# Fitting a minibinder to a charged enzyme surface

How do you grip a surface where charged side chains crowd around small hydrophobic patches? Nonpolar groups need to be buried, while any charge taken out of water needs a new partner. That is the problem this site on nicotinamide-nucleotide adenylyltransferase from Halobacterium salinarum poses for a two-helix, 68-residue minibinder.

Target sequence: MTRGFYIGRFQPFHTGHRRVIEQIATEVDELVVGIGSAGDSHSARNPFTAGERIMMITKALVEFNLVTYAVPIEDLERNAVWVSHVRSMCPKFEVAYSNNPLVIRLFNEAAVEVRQPPMYDRDVLEGAEIRRRMADGDDWESLVPDAVADVVAEIDGVERIQHVADTDANGHDSGLR

Starting binder: SESYSFESEKEEELEGMKEFYELDAKLDELVKRKEENGGKFTPEDLEEYARVMREMIKIFNSGGYLDQ

A model of the two together, with the target as the first chain:
């Protein structure tokens, strides 16, 4: 039995992430999905809470033949202990999946095997573009799994993004006041 | 404050990624020098390694999880 680890911000979880996880699922029996910057929410760059991102991921992966554990990982001021922190929060895993050179170096220094999964459609499948489309009323739903679109609708996520991005006459910051 | 610009976020992410990979290439060079030096950094190279790592960590924390 092999368990992997894969980390992202997932703001929001999108079809590129899903395709990466589909590829990972051919190599492992279980996957820890680390949700980075877990303490960040209700901003234009990070609109969704860790719990909302967990809900998106959980529902989007329900049909996969893969046992998954969504685990929030907070940013640390001292990243020298980052791998130890991840390990303290997660079930044991044997292999990490990342294309981020720092993540690769940190895990390699800790003697954890790292694999680099393929990347998919990077010019449109990126958090900022998807969030821009939500804010502007452009087609964003085609870039995320149906389950993610349903969660965004349930939490009024498009309205939230429009409010936090908006600095019109009603205020300088559209966050909750 | 002004309206949030998603185009500026994309531009910052692209520039951050470029800088991130440039810093990574510097780490590769320092590791190669370490290997050529019997597996040990000189004090100067160790200090540079630490400086580069701190810069990469800043980019990582500002959104460098490579969203995909």

Every structure and every effect on binding here is computed, not measured. Each mutant is built on and compared with the template, meaning the best design so far. Substitutions are always in the binder, and the residues they contact belong to the target.

## 1. What does I57→R do to the complex?

In the binder's second helix, I57 rests against target N79.

Prediction: The substitution stabilizes the complex, and this mutant becomes the template. R57 hydrogen-bonds to N79 and reaches target E77 and W82, while binder M53 and N61 gain contacts nearby. A long side chain with a polar tip probably suits this mix of acidic, amide and aromatic neighbors.

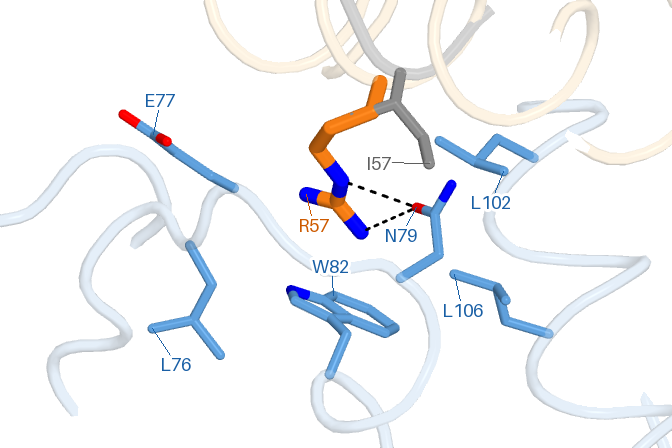
I57→R near target E77, N79 and W82, with the old side chain gray, the new one orange and target residues blue. Each close-up shows one of several predicted models, with close polar atoms joined by dashes; the text counts only contacts that most of the models share.

## 2. How does S3→W fare?

S3, in the binder's opening loop, only grazes target A165, D166 and A169.

Prediction: Binding is weaker. W3 finds no lasting partner, and binder M53 loses its packing against target N79. The ring apparently adds bulk without being buried.

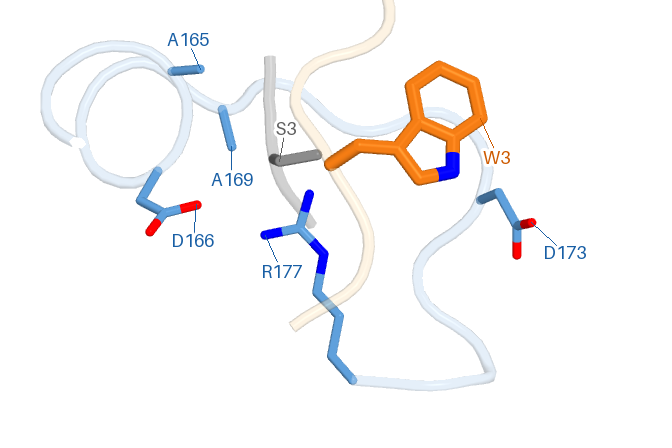
S3→W near target A165, D166 and A169.

## 3. What happens with R57→K?

The template's R57 touches target E77, N79 and W82 and hydrogen-bonds to N79.

Prediction: The complex is greatly destabilized. K57 contacts target E77, N79 and L102, but loses W82 and the hydrogen bond. Since the charge is unchanged, arginine's flat guanidinium group, with its longer reach and extra donors, is probably what matters.

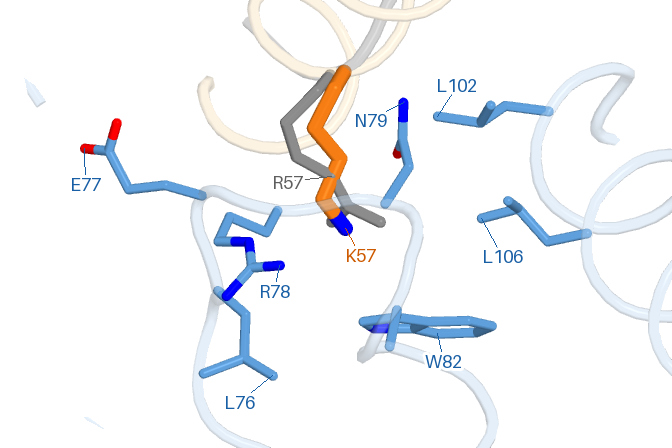
R57→K among target E77, N79, W82 and L102.

## 4. What comes of E12→D + D24→R + Y49→L + L66→Q?

Binder E12 and D24 form salt bridges with target R45 and R105, respectively. Y49 hydrogen-bonds to target E109, and L66 lies against the target loop around R9.

Prediction: Binding is far weaker, and no reliable bound arrangement emerges. Putting arginine where an acid paired with R105 could be repulsive, but the four substitutions cannot be separated.

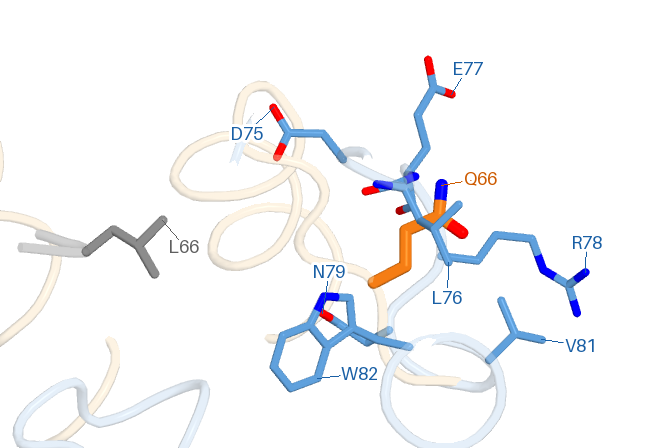
L66→Q, with the mutant laid onto the earlier design's pose, shown with target residues D75 to N79, V81 and W82.

## 5. Where does M17→R + G64→F + Q68→W lead?

Neither M17 in the first helix nor G64 in the tail holds a steady contact. The binder's last residue, Q68, touches target M119.

Prediction: This set stabilizes the complex and is carried forward as the template. W68 settles among target H14, G16, Y120, D121, R122 and L125, and F64 makes a backbone hydrogen bond with target N100. Burying the broad indole ring plausibly outweighs binder R17's approach to the like-charged R122 and binder E13's lost salt bridges, though no substitution is tested alone.

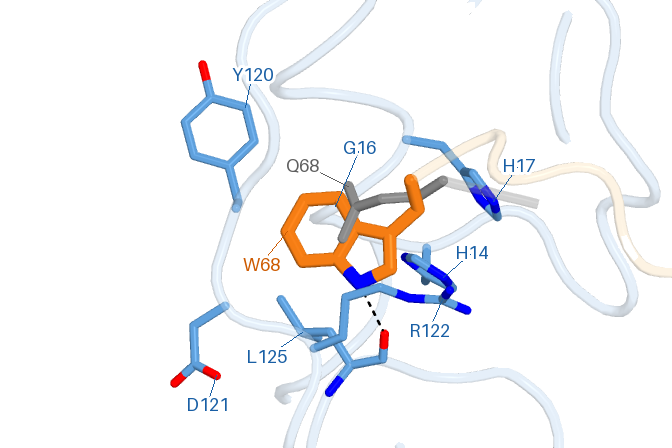
Q68→W among target H14, G16, Y120, R122 and L125.

## 6. What follows from F20→M + Y21→A + L27→A + R54→D?

Binder F20 covers target N100, P101 and L102. Y21 also touches P101, L27 leans on target R105, and R54 brushes target N79.

Prediction: Binding is stronger, and all four substitutions join the template. M20 keeps only P101, A21 makes no stable contact, A27 still meets R105, and D54 stays marginal. The contacts do not explain the gain.

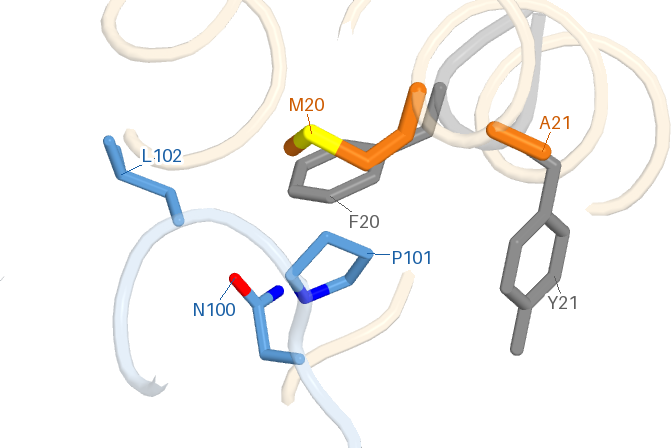
F20→M + Y21→A beside target N100, P101 and L102.

## 7. How does the complex respond to Y4→E + F60→V + G63→A?

Binder Y4 lies against target A44, R45 and A165, with a backbone hydrogen bond to A165. F60 nestles among target W82, N100, L102 and V103, while G63's backbone bonds to target R9.

Prediction: The mutant destabilizes the complex. E4 disengages, V60 retains only L102, and A63 trades the R9 bond for contact with R45. Losing two well-seated aromatic rings is a likely cause, although their shares are unknown.

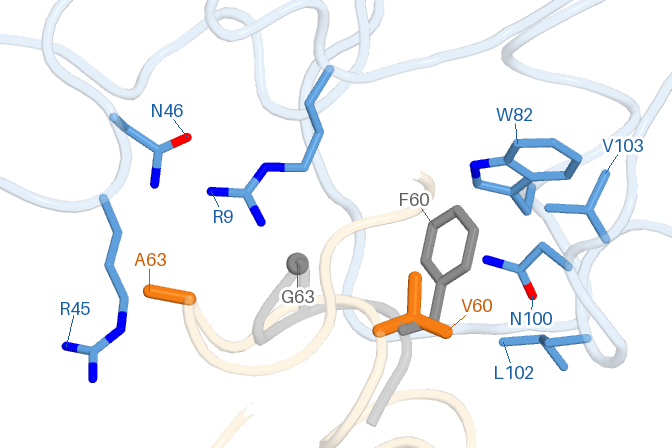
F60→V + G63→A near target R9, R45, W82 and L102.

## 8. What is the effect of K10→M + D28→A + L66→G?

Binder K10 touches target A128 and pairs with E129, but also sits near the positive R132. D28 forms a salt bridge with target R105, and L66 by now has no consistent partner.

Prediction: Binding is essentially unchanged, so the template stays. M10 spreads across target L125, A128, E129 and R132, while A28 and G66 make only glancing contact. New packing and relief from repulsion may offset the lost salt bridges.

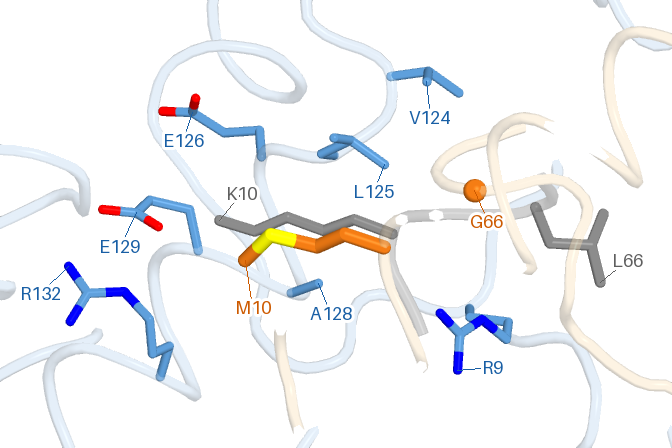
K10→M + L66→G with target R9, L125, A128, E129 and R132.

## 9. How does M20→H + D28→T + M56→T + R57→Y turn out?

Binder M20 and M56 both meet target P101, and M56 also reaches L102. D28 pairs with target R105. R57 spans target E77, N79, W82 and L102, hydrogen-bonding to N79.

Prediction: The complex is much less stable. H20 bonds to the L102 backbone and T28 to R105, but T56 loses P101, and Y57 loses E77, W82 and the N79 bond. Given the lysine result, removing R57 is the leading suspect.

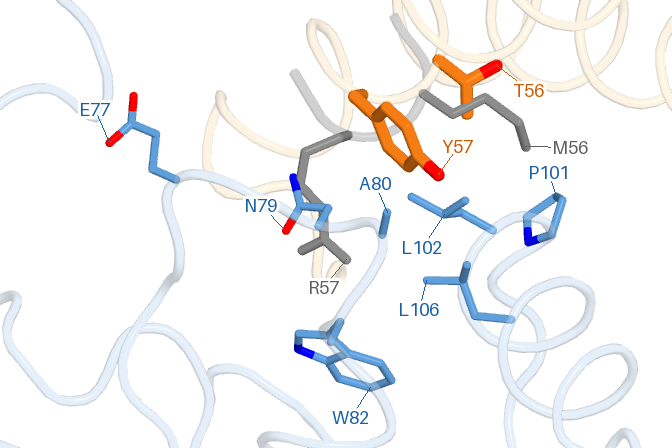
R57→Y + M56→T near target N79, W82, P101 and L102.

## 10. What does S1→P + F6→T + R17→I + M56→F bring?

Binder F6 sits among target A44, R131, R132, A135 and A165. S1 skims target D168, R17 is near target R122, and M56 contacts target P101 and L102.

Prediction: Binding weakens. P1 is unengaged, I17 meets target V124 and F56 keeps both partners, but T6 holds only R132. Threonine may be too small to fill the phenyl ring's place.

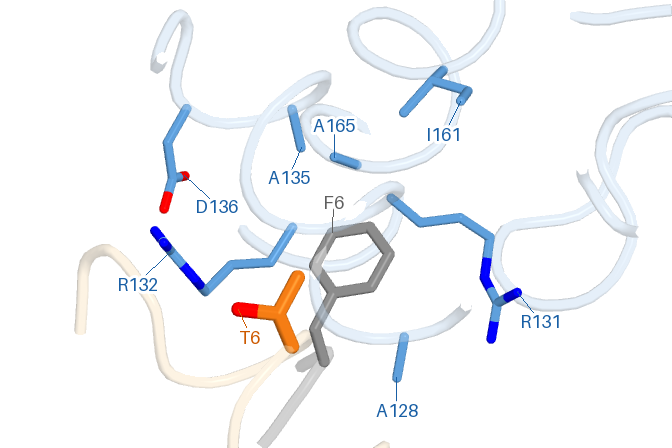
F6→T beside target R131, R132, A135 and A165.

## 11. What about F6→P alone?

Early in the first helix, F6 lies between the target's alanines and the stems of its R131 and R132.

Prediction: This substitution destabilizes the complex. Like threonine, P6 retains only R132, and the neighboring binder residues Y4, E9 and K10 each lose a contact. Proline may disturb the helix, but the missing ring would account for both results.

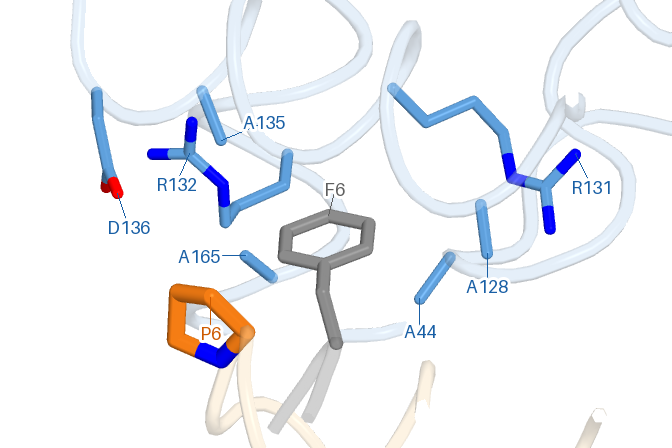
F6→P beside target A44, R131, R132 and A165.

## 12. What changes with E9→A?

Binder E9 touches target R45 and A128 and forms a salt bridge with R131.

Prediction: Binding comes out weaker. A9 reaches none of them steadily. Alanine suits a helix well, so the cost probably comes from losing a carboxylate, and its packing, between two arginines.

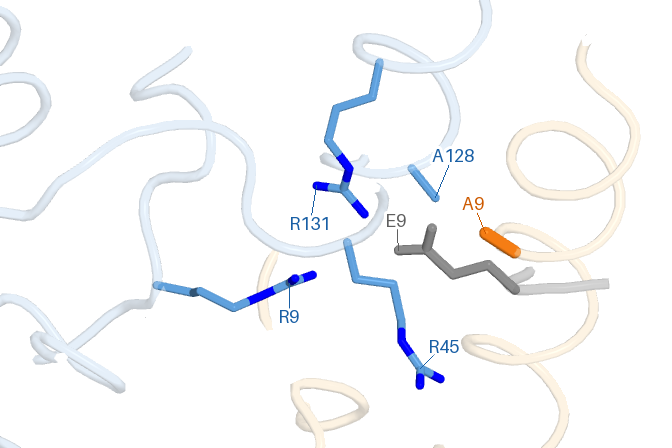
E9→A near target R45, A128 and R131.

## 13. How does S3→P + D28→A + S62→A compare?

Binder S3 has fleeting contact with target A165 and D166, as S62 does with target R45. D28 pairs with target R105.

Prediction: Stability is about the same, and the template is retained. P3 meets target A169, A28 and A62 hardly engage, and binder Y4 lets go of A165. D28→A has now appeared in two neutral mutants, suggesting that its salt bridge is dispensable.

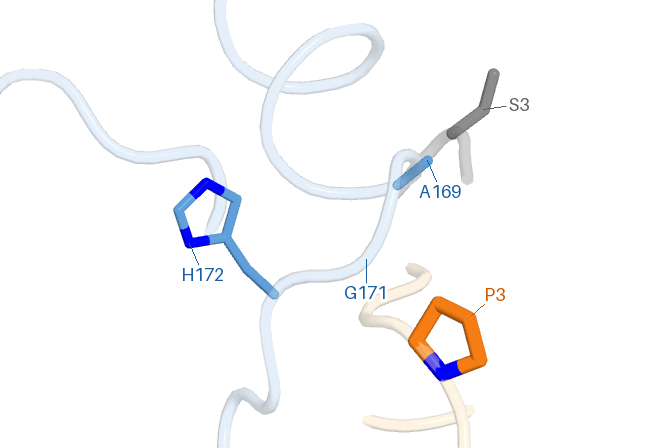
S3→P near target A169, with the old binder laid onto the new pose.

## 14. What results from S1→Y + A27→E + D67→Q + W68→E?

Binder S1 and D67 make only faint contacts, and A27 touches target R105. W68 is surrounded by target H14, H17, V20, M119, Y120, R122 and L125, with hydrogen bonds to the last two.

Prediction: The complex loses stability. Y1 and Q67 remain marginal, and E27 pairs with R105 but approaches the acidic target E109. E68 merely skims target D123 and V124, so vacating the tryptophan's pocket is a plausible cause.

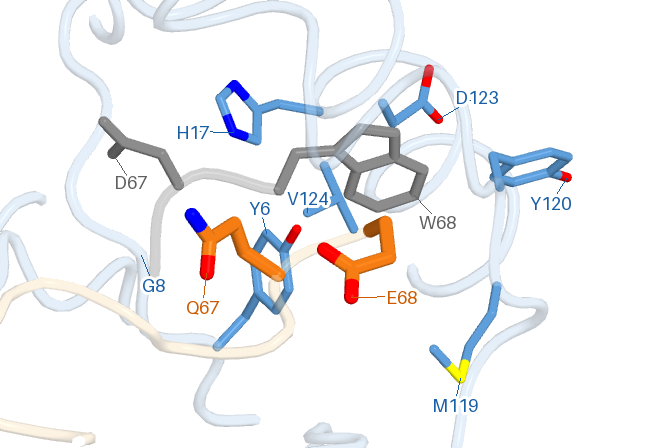
W68→E + D67→Q near target H17, M119, Y120 and D123.

## 15. What does E13→L + M20→F + A27→S do?

Binder E13 lies near the like-charged target E126. M20 touches target P101, and A27 touches target R105.

Prediction: Binding is weaker. L13 rests against E126, F20 regains target N100 and L102, and S27 keeps R105. These local contacts do not explain the decline, although binder W68's loss of target Y120 and L125 may contribute.

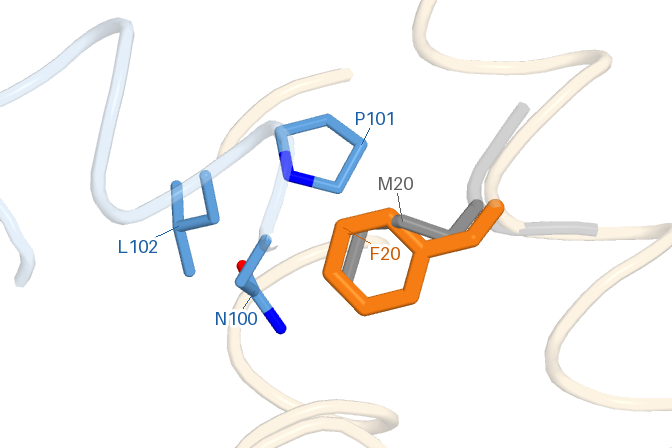
M20→F beside target N100, P101 and L102.

## 16. How does S3→P + F6→P + K10→F + W68→Q play out?

Binder S3 is peripheral, F6 fills the hollow by target R131 and R132, K10 pairs with target E129, and W68 occupies the pocket by target H14.

Prediction: Together they destabilize the complex. P3 touches target A169, and F10 keeps lysine's neighbors without the salt bridge. P6 holds only R132, and Q68 scarcely reaches target H17. F6→P is unfavorable alone, and removing tryptophan may add to that.

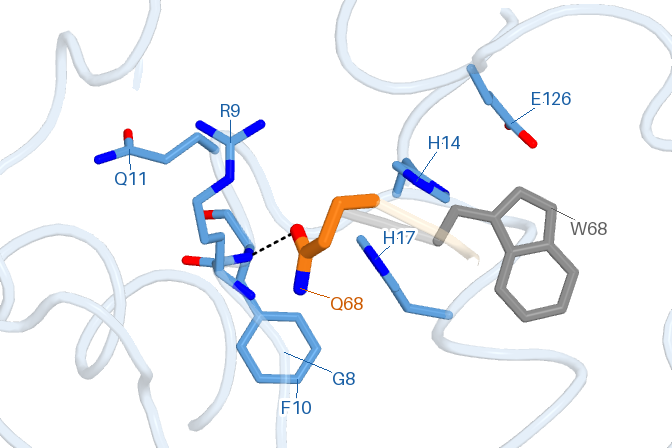
W68→Q near target H14, H17 and E126.

## 17. What happens with E2→M + M20→P + D28→R + W68→Q?

Binder E2 grazes target T167, M20 touches target P101, D28 pairs with target R105, and W68 fills its pocket.

Prediction: Binding is much weaker, with no trustworthy placement of the binder. A mid-helix proline, an arginine facing R105 and the missing indole could each contribute.

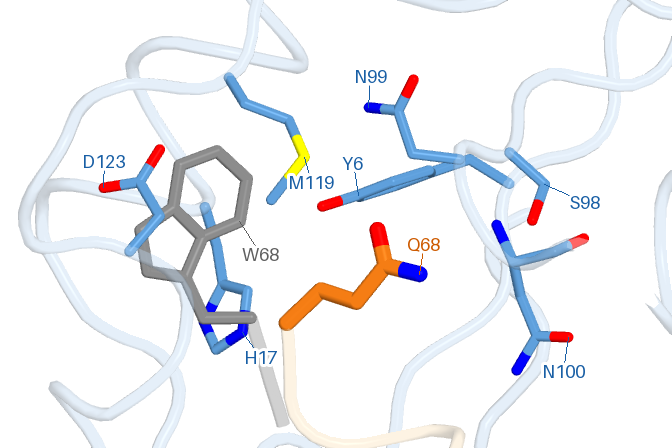
W68→Q shown with target Y6, H17, N100 and M119.

## What this target wants from a binder

The best design is mutant 6, whose predicted binding is far stronger than the starting binder's and whose modelled interface is confident. It carries M17→R + F20→M + Y21→A + L27→A + R54→D + I57→R + G64→F + Q68→W.

Final binder: SESYSFESEKEEELEGRKEMAELDAKADELVKRKEENGGKFTPEDLEEYARVMDEMRKIFNSGFYLDW

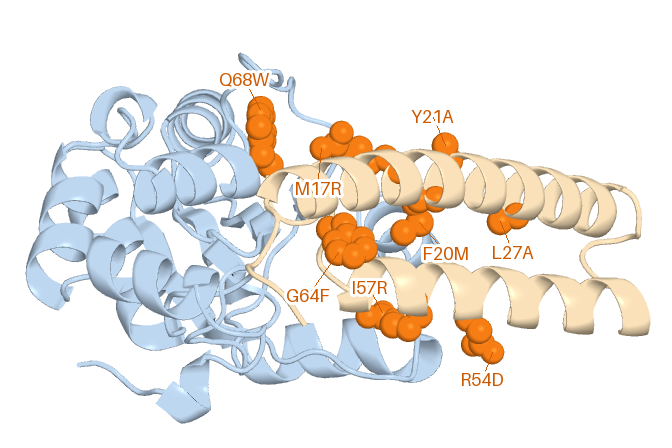
The final complex, with the target pale blue, the binder pale orange and side chains that differ from the start as orange spheres.

Single substitutions give the clearest guidance. The predictions favor arginine at binder position 57, against target E77, N79 and W82; phenylalanine at 6, beside target R131 and R132; and glutamate at 9, paired with R131.

Combined substitutions suggest, less directly, keeping tryptophan at 68 in the pocket by target H14 and L125, and phenylalanine at 60 against target W82 and L102. They are also consistent with keeping binder Y4, and the acids E12 and D24 opposite target R45 and R105. Methionine at 20 and alanines at 21 and 27 are favored only as part of a group, while position 10 appears to accept methionine and 28 alanine.

The predictions argue against lysine at 57, tryptophan at 3, and trimming the side chains at 6 or 9. More tentatively, they discourage shrinking the other buried aromatics, placing positive charge opposite target R105, or putting proline in the middle of the first helix.